How does a nanobody hold a surface where water-shunning side chains on β-strands lie beside long, charged ones? It has to cover the former without stranding the latter away from water or a partner. The target here is a single-stranded DNA-binding protein from the Terrabacteria group. Every structure and effect below is predicted, and none rests on measured binding.

Target sequence: MLNQFVIVGRLVRDPELHETDNGKKVTNITVAVPRSYKNANGEYETDFIRCTLWAGVAQNTTEYCKKGDLLGVKGRVQTRNVEKDDKPTSVIEMVAEKITFLSNKKAEAD

Starting nanobody: DVQLQESGGGLVQAGGSLRLSCAASGSIDDLVISGWWRQAPGKEREFVARILFKESIELADSVKGRFTISIDSAENTLALQMNRLKPEDTAVYYCFAQDEERYWGQGTQVTVSS

Predicted complex (target, then binder):
Amino acid sequence: MLNQFVIVGRLVRDPELHETDNGKKVTNITVAVPRSYKNANGEYETDFIRCTLWAGVAQNTTEYCKKGDLLGVKGRVQTRNVEKDDKPTSVIEMVAEKITFLSNKKAEAD
Amino acid sequence: DVQLQESGGGLVQAGGSLRLSCAASGSIDDLVISGWWRQAPGKEREFVARILFKESIELADSVKGRFTISIDSAENTLALQMNRLKPEDTAVYYCFAQDEERYWGQGTQVTVSS
């Protein structure tokens, strides 16, 4: 079966590592990905893509990555049901399985 | 929320120059995207320029070679240097910032007379 996403972009904020009630490590990141085409107003829009990271990927990313770093993110797309306005709503979840560190923006900005 | 305040607008003759500044309530260096849009009377707001992570600059084709966008970290401001102004550049100029949500300033009027 075929289910994969690949994006390249810059980390919007420093990751924060959390634990679930079951002791599993998790973090959410947001990646800023500029579009390659202009909209009607002449702007190259930027997509802000939220990804969920688990376990070792979460720990490594939290320890190594900082705001502004250029990342390659590879993972899976899945759905999850949440309640919104007292109704079940299906949302898309981007689960990152591999993070490739392409540059360290913070160190070079000095 | 980011609060933005433009300054430097005014009346200038064609061929002249103006420098717009935008002050931010937080550190401008922490913004993911910052830039400028403009709106002429009776027209939709259009993109002018932006900086992504203080590194990647995009300018609208109509202003390339005439406008320069920059960040002054010491003054905590975003600037738009506008040279060789034309009557077509007459508009309200809006500073914007984006860090997932998009924030707008109040706008500053630029009027270029013939």

Numbering runs sequentially along each chain rather than by an antibody scheme. In the starting model, the binder's CDR loops cover the target's strands around R10, T46 and F48, while its framework meets a target loop spanning K38 to Y44. Replacements are always in the binder, and each trial is compared with the running best, initially this starting design.

Trial 1 changes L to F at position 52 (CDR2) and D to N at position 99 (CDR3). L52 grazes target P34, and D99 brushes target V12, R13 and F48. Would this hurt the binder's grip?

Result: No, it is predicted to improve it, and both replacements carry forward. F52 lies against target R10, A32 and P34, while N99 stays marginal. The ring's wider coverage may help, as may removing a charge near nonpolar residues; the two are not separated.

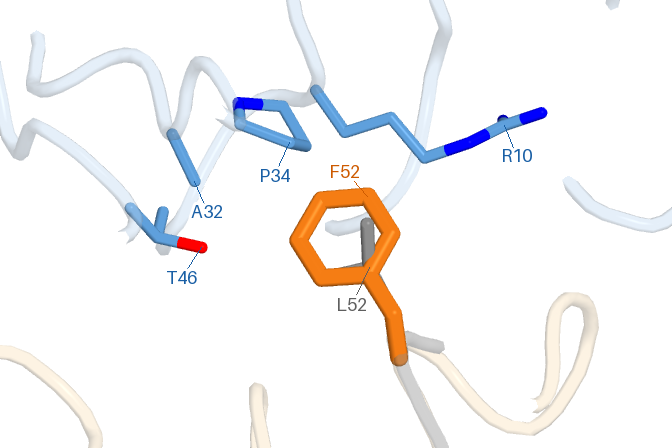
L to F at position 52 near target R10, A32, P34 and T46, with the old side chain gray, the new one orange and the target blue. Here and below, any dashes link polar atoms that lie close in one sampled model; the text counts only contacts that most of the models share.

Trial 2 changes F to P at position 52 and F to Y at position 53, both in CDR2. F52 covers target R10, A32 and P34, and F53 meets target R10, K67 and G68. Does this help, hurt or make no difference?

Result: It hurts predicted binding greatly. P52 has no lasting contact, and Y53 keeps K67 and G68 but leaves R10. Proline may distort the loop, or tyrosine's hydroxyl may fit poorly.

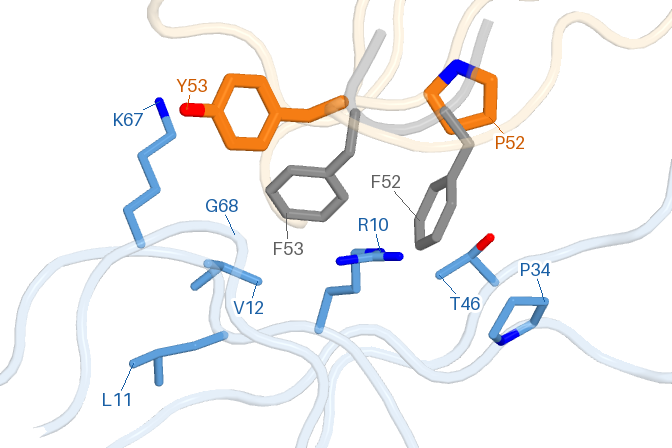
F to P at position 52 and F to Y at position 53, near target R10, P34, K67 and G68.

Trial 3 changes F to Y at position 53 and E to Y at position 100 (CDR3). F53 touches target R10, K67 and G68, while E100 forms a salt bridge with target R13 and rests against F48. Does this weaken binding?

Result: Yes, sharply, in the prediction. Y53 keeps R10 and G68, and Y100 keeps F48 but cannot make the salt bridge. That loss is a plausible cause, though Y53 now features in both large setbacks.

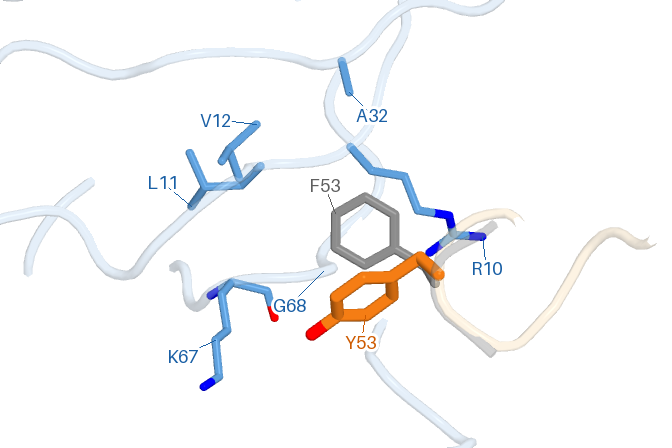
F to Y at position 53, near target R10, K67 and G68.

Trial 4 changes D to S at position 30 and V to I at position 32, both in CDR1. D30 makes a backbone hydrogen bond to target K67, and V32 touches target F48. Is affinity gained or lost?

Result: Predicted affinity is lost. S30 keeps the bond and I32 touches both target V12 and F48, so the contacts do not explain the decline.

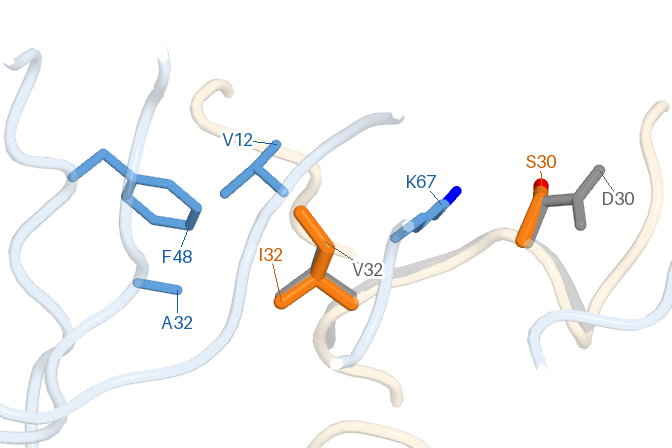
D to S at position 30 and V to I at position 32, near target V12, F48 and K67.

Trial 5 changes V to E at position 32 and E to S at position 100. Both old residues touch target F48, and E100 also pairs with R13. Is this favourable or unfavourable?

Result: Strongly unfavourable, as predicted, and the variant cannot be placed on the target reliably. Putting a charge beside a nonpolar patch and removing R13's partner could each be costly.

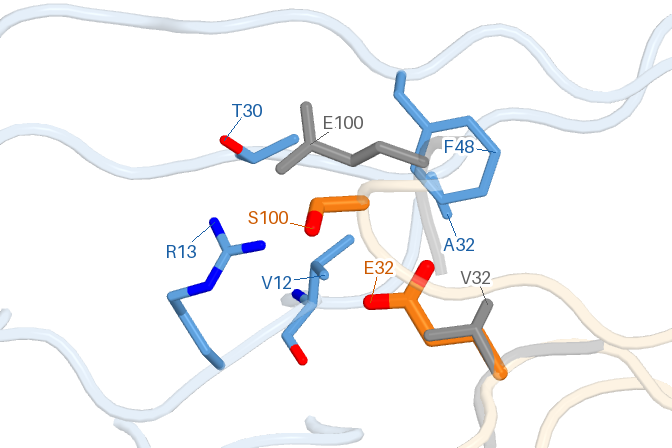
V to E at position 32 and E to S at position 100, laid onto the earlier pose near target V12, R13 and F48.

Trial 6 changes D to S at position 29 (CDR1) and E to D at position 55 (CDR2). D29 has no regular contact, while E55 forms a salt bridge with target R10. Would the grip suffer?

Result: No, the modelled grip improves, and both replacements join the running best. D55 keeps the salt bridge, S29 stays clear of the target, and binder F53 gains target L11. The shorter acid may let CDR2 settle closer, though S29 could contribute indirectly.

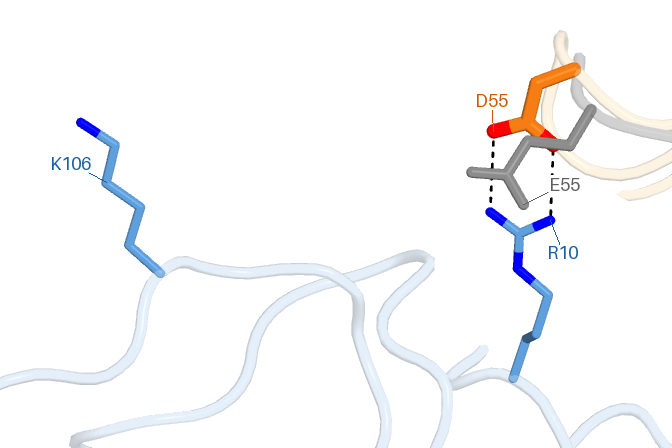
E to D at position 55, near target R10 and K106.

Trial 7 changes V to A at position 32 and I to T at position 57 (CDR2). V32 now touches target V12 and F48, while I57 has no stable contact. Helpful, harmful or neutral?

Result: Harmful to predicted binding. Binder A32 keeps F48 but loses V12, and T57 remains off the target. Reduced nonpolar coverage or a change in CDR2's shape could be responsible.

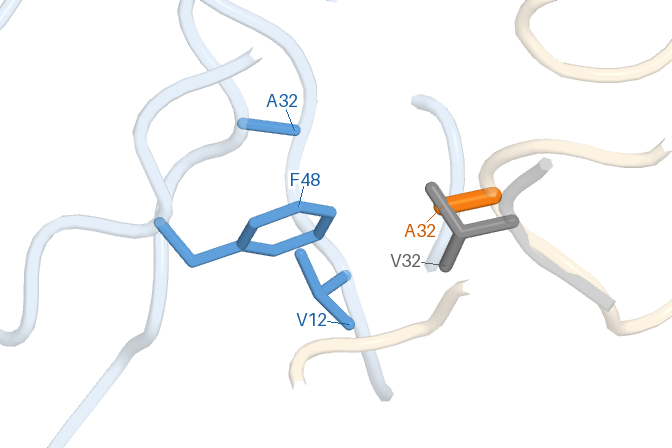
V to A at position 32, near target V12, A32 and F48.

Trial 8 changes I to Y at position 33 (CDR1) and F to P at position 53. I33 rests against target T46, and F53 spans target R10, L11, V12, K67 and G68. Is binding weakened?

Result: Yes, predicted binding falls steeply, and the binder shifts on the target. Y33 hydrogen-bonds to T46, but P53 loses contact and binder F52 leaves target A32 and P34. Removing so well-seated a ring is the likelier cause, although the bulkier Y33 may share the blame.

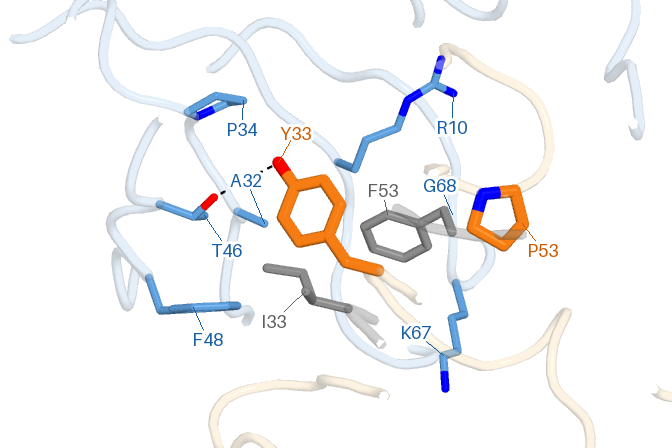
I to Y at position 33 and F to P at position 53, near target R10, T46, F48 and G68.

Trial 9 changes L to F at position 31 (CDR1) and V to A at position 32. L31 makes no consistent contact, while V32 meets target V12 and F48. Does the variant lose or gain affinity?

Result: Neither; predicted affinity is about the same, and the running best stands. F31 grazes target K67, and binder A32 again keeps only F48. Either alanine costs little and T57 accounts for trial 7, or F31 compensates here.

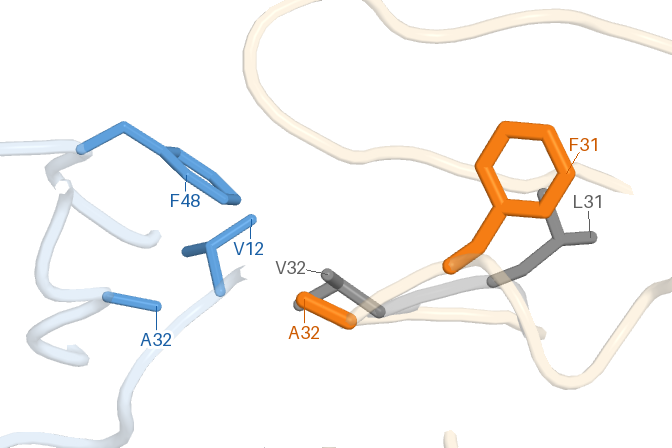
L to F at position 31 and V to A at position 32, near target V12, A32 and F48.

Trial 10 changes F to D at position 53 and Q to Y at position 98 (CDR3). F53 covers the target patch around R10, V12 and G68, and Q98 touches target F48. Is the pair favourable or unfavourable?

Result: The prediction is very unfavourable, with no trustworthy binding arrangement. Despite the positive charges nearby, aspartate probably cannot replace the ring's broad nonpolar face. The effect of Y98 alone is unknown.

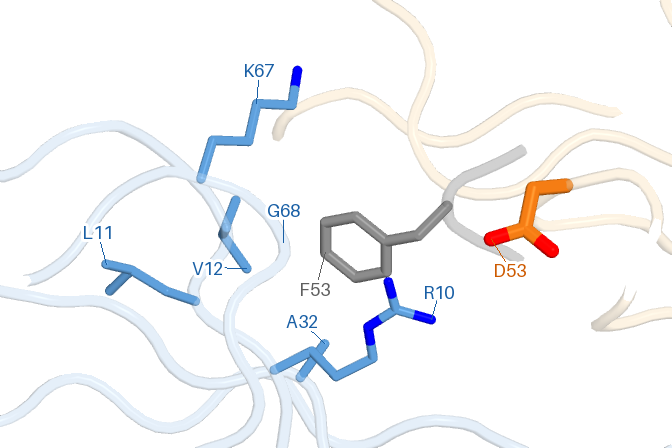
F to D at position 53, laid onto the earlier pose near target R10, V12, K67 and G68.

Trial 11 changes L to F at position 31 and F to A at position 52. L31 sits off the target, while F52 lies against target R10, A32 and P34. Would this loosen the binder's hold?

Result: No, the computed hold tightens, and both replacements carry forward. F31 makes no lasting contact and A52 only brushes R10. However, binder F53 gains target A32, and framework W37 hydrogen-bonds to target E43, while binder D30 and D61 lose their links to target K67 and K38. A small residue at 52 may give F53 room, though F31 may contribute. Either way, the ring from trial 1 is dispensable here.

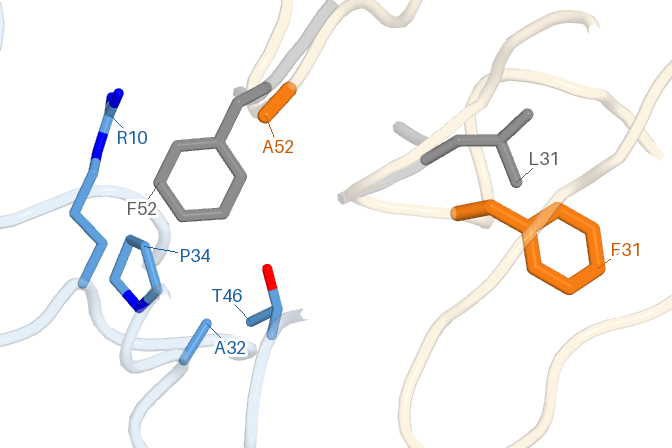
L to F at position 31 and F to A at position 52, with target R10, A32, P34 and T46.

Trial 12 changes S to G at position 56 (CDR2) and F to K at position 96 (CDR3). S56 skims target R10, and F96 skims target E43. Does this help, hurt or leave things level?

Result: It hurts in the prediction. K96 forms a salt bridge with E43, but binder R102 and W37 lose their bonds to that residue, with R102 turning to target E45. G56 has no contact, and binder D55 parts from R10. The new charge seems to displace existing partners, while glycine may loosen CDR2.

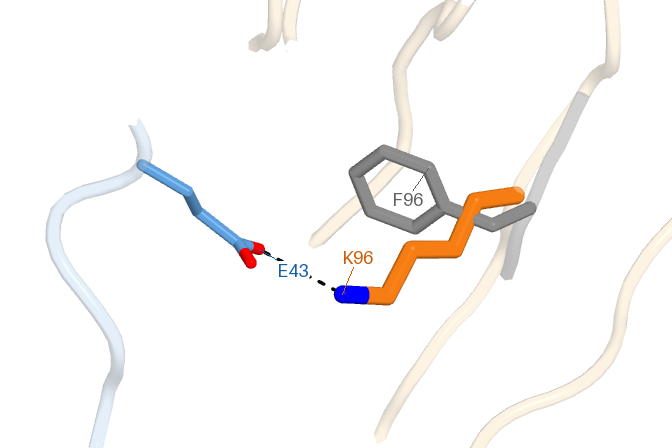
F to K at position 96, near target E43.

Trial 13 changes I to N at position 33 and E to F at position 58 (CDR2). I33 lies against target T46 and F48, and E58 against target Y44. Does binding weaken?

Result: Yes, it is expected to. N33 hydrogen-bonds to T46 but leaves F48, while F58 keeps Y44. Polar bonds come and go elsewhere, and binder F53 loses target V12. A hydrogen bond may be poor payment for isoleucine's nonpolar coverage, although F58's share is unknown.

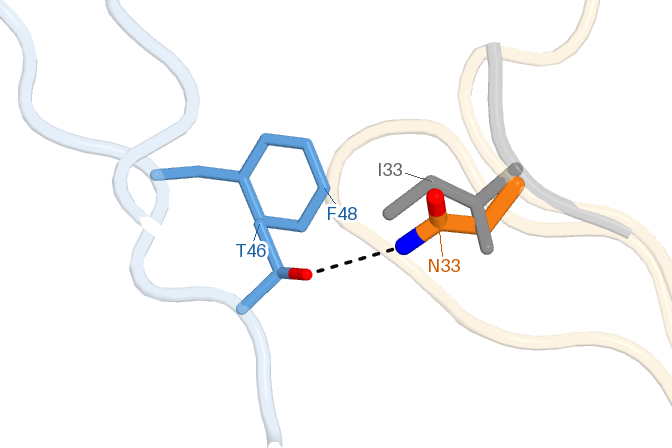
I to N at position 33, near target T46 and F48.

Trial 14 changes V to T at position 32 and F to G at position 96. V32 contacts target V12 and F48, while F96 just reaches target E43. Does affinity rise or fall?

Result: Predicted affinity falls. T32 keeps only F48, G96 has no contact, and framework W37 and R45 both let go of target N41. Since alanine at 32 can lose V12 without a net penalty, the likelier causes are threonine's polarity or the loss of support that F96 may give the framework.

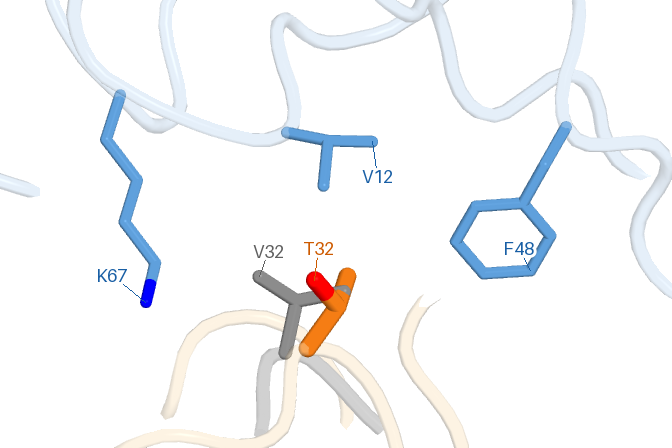
V to T at position 32, near target V12, F48 and K67.

Trial 15 changes V to H at position 32 and I to A at position 33. V32 meets target V12 and F48, and I33 meets target T46 and F48. Is this favourable or unfavourable?

Result: Unfavourable for modelled binding. H32 keeps both contacts, but A33 no longer reaches the target, and binder F53 trades target A32 for K67. Alanine probably leaves a gap, and histidine may be too polar for its spot.

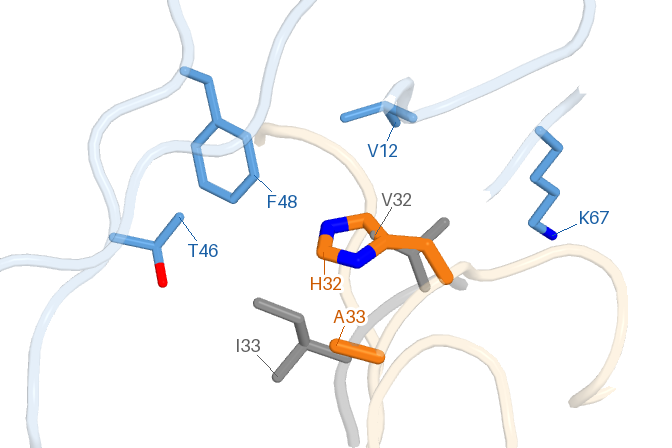
V to H at position 32 and I to A at position 33, near target V12, T46 and F48.

Trial 16 changes I to T at position 33 and E to D at position 100. I33 covers target T46 and F48, while E100 pairs with target R13 and touches F48. Would the grip be harmed?

Result: Yes, severely, according to the prediction. T33 and D100 only graze F48, binder V32 leaves it, and the R13 salt bridge disappears. Shortening an acid is tolerated at 55, but here aspartate appears unable to reach its partner, and threonine probably adds to the loss around F48.

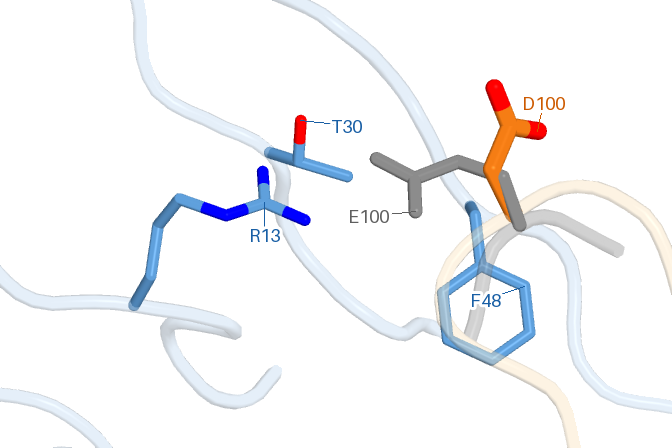
E to D at position 100, near target R13, T30 and F48.

The overall best is the design from trial 11, carrying binder S29, F31, A52, D55 and N99. It is predicted to bind far better than the start, with a confidently modelled interface.

Final nanobody: DVQLQESGGGLVQAGGSLRLSCAASGSISDFVISGWWRQAPGKEREFVARIAFKDSIELADSVKGRFTISIDSAENTLALQMNRLKPEDTAVYYCFAQNEERYWGQGTQVTVSS

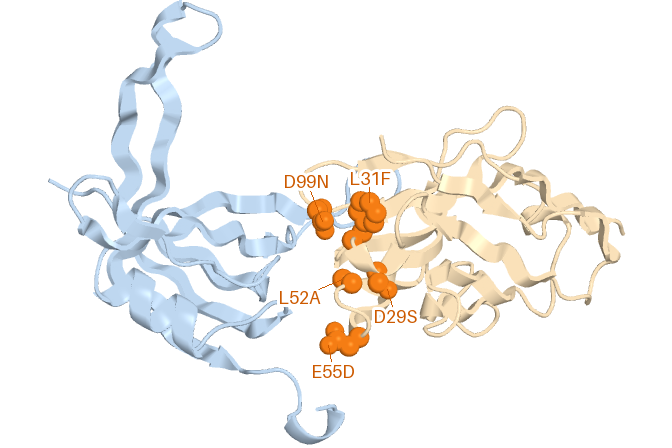
The whole final complex, with the target pale blue, the binder pale orange and side chains that differ from the start as orange spheres.

What, then, does this target want? The predictions favor nonpolar coverage of its strands, with charged partners at the edges. Binder F53 spreads across target R10, L11, V12, A32 and G68, with room for a small neighbour at 52. Binder V32 and I33 cover target V12, T46 and F48, and Q98 also meets F48. Target R10 is served by a short acid at binder position 55, and target R13 by the longer glutamate at 100. Binder W37, R45, F47, E58 and R102 hold the target loop from N41 to Y44, with F96 possibly supporting them.

The predictions argue against proline in CDR2, replacing F53, E100 or F96, polar residues at 32, and smaller or more polar ones at 33. Because replacements come in pairs, these warnings are inferences from recurring patterns. The models also suggest that a new hydrogen bond or salt bridge is of little use when it costs nonpolar contact or displaces an existing partner.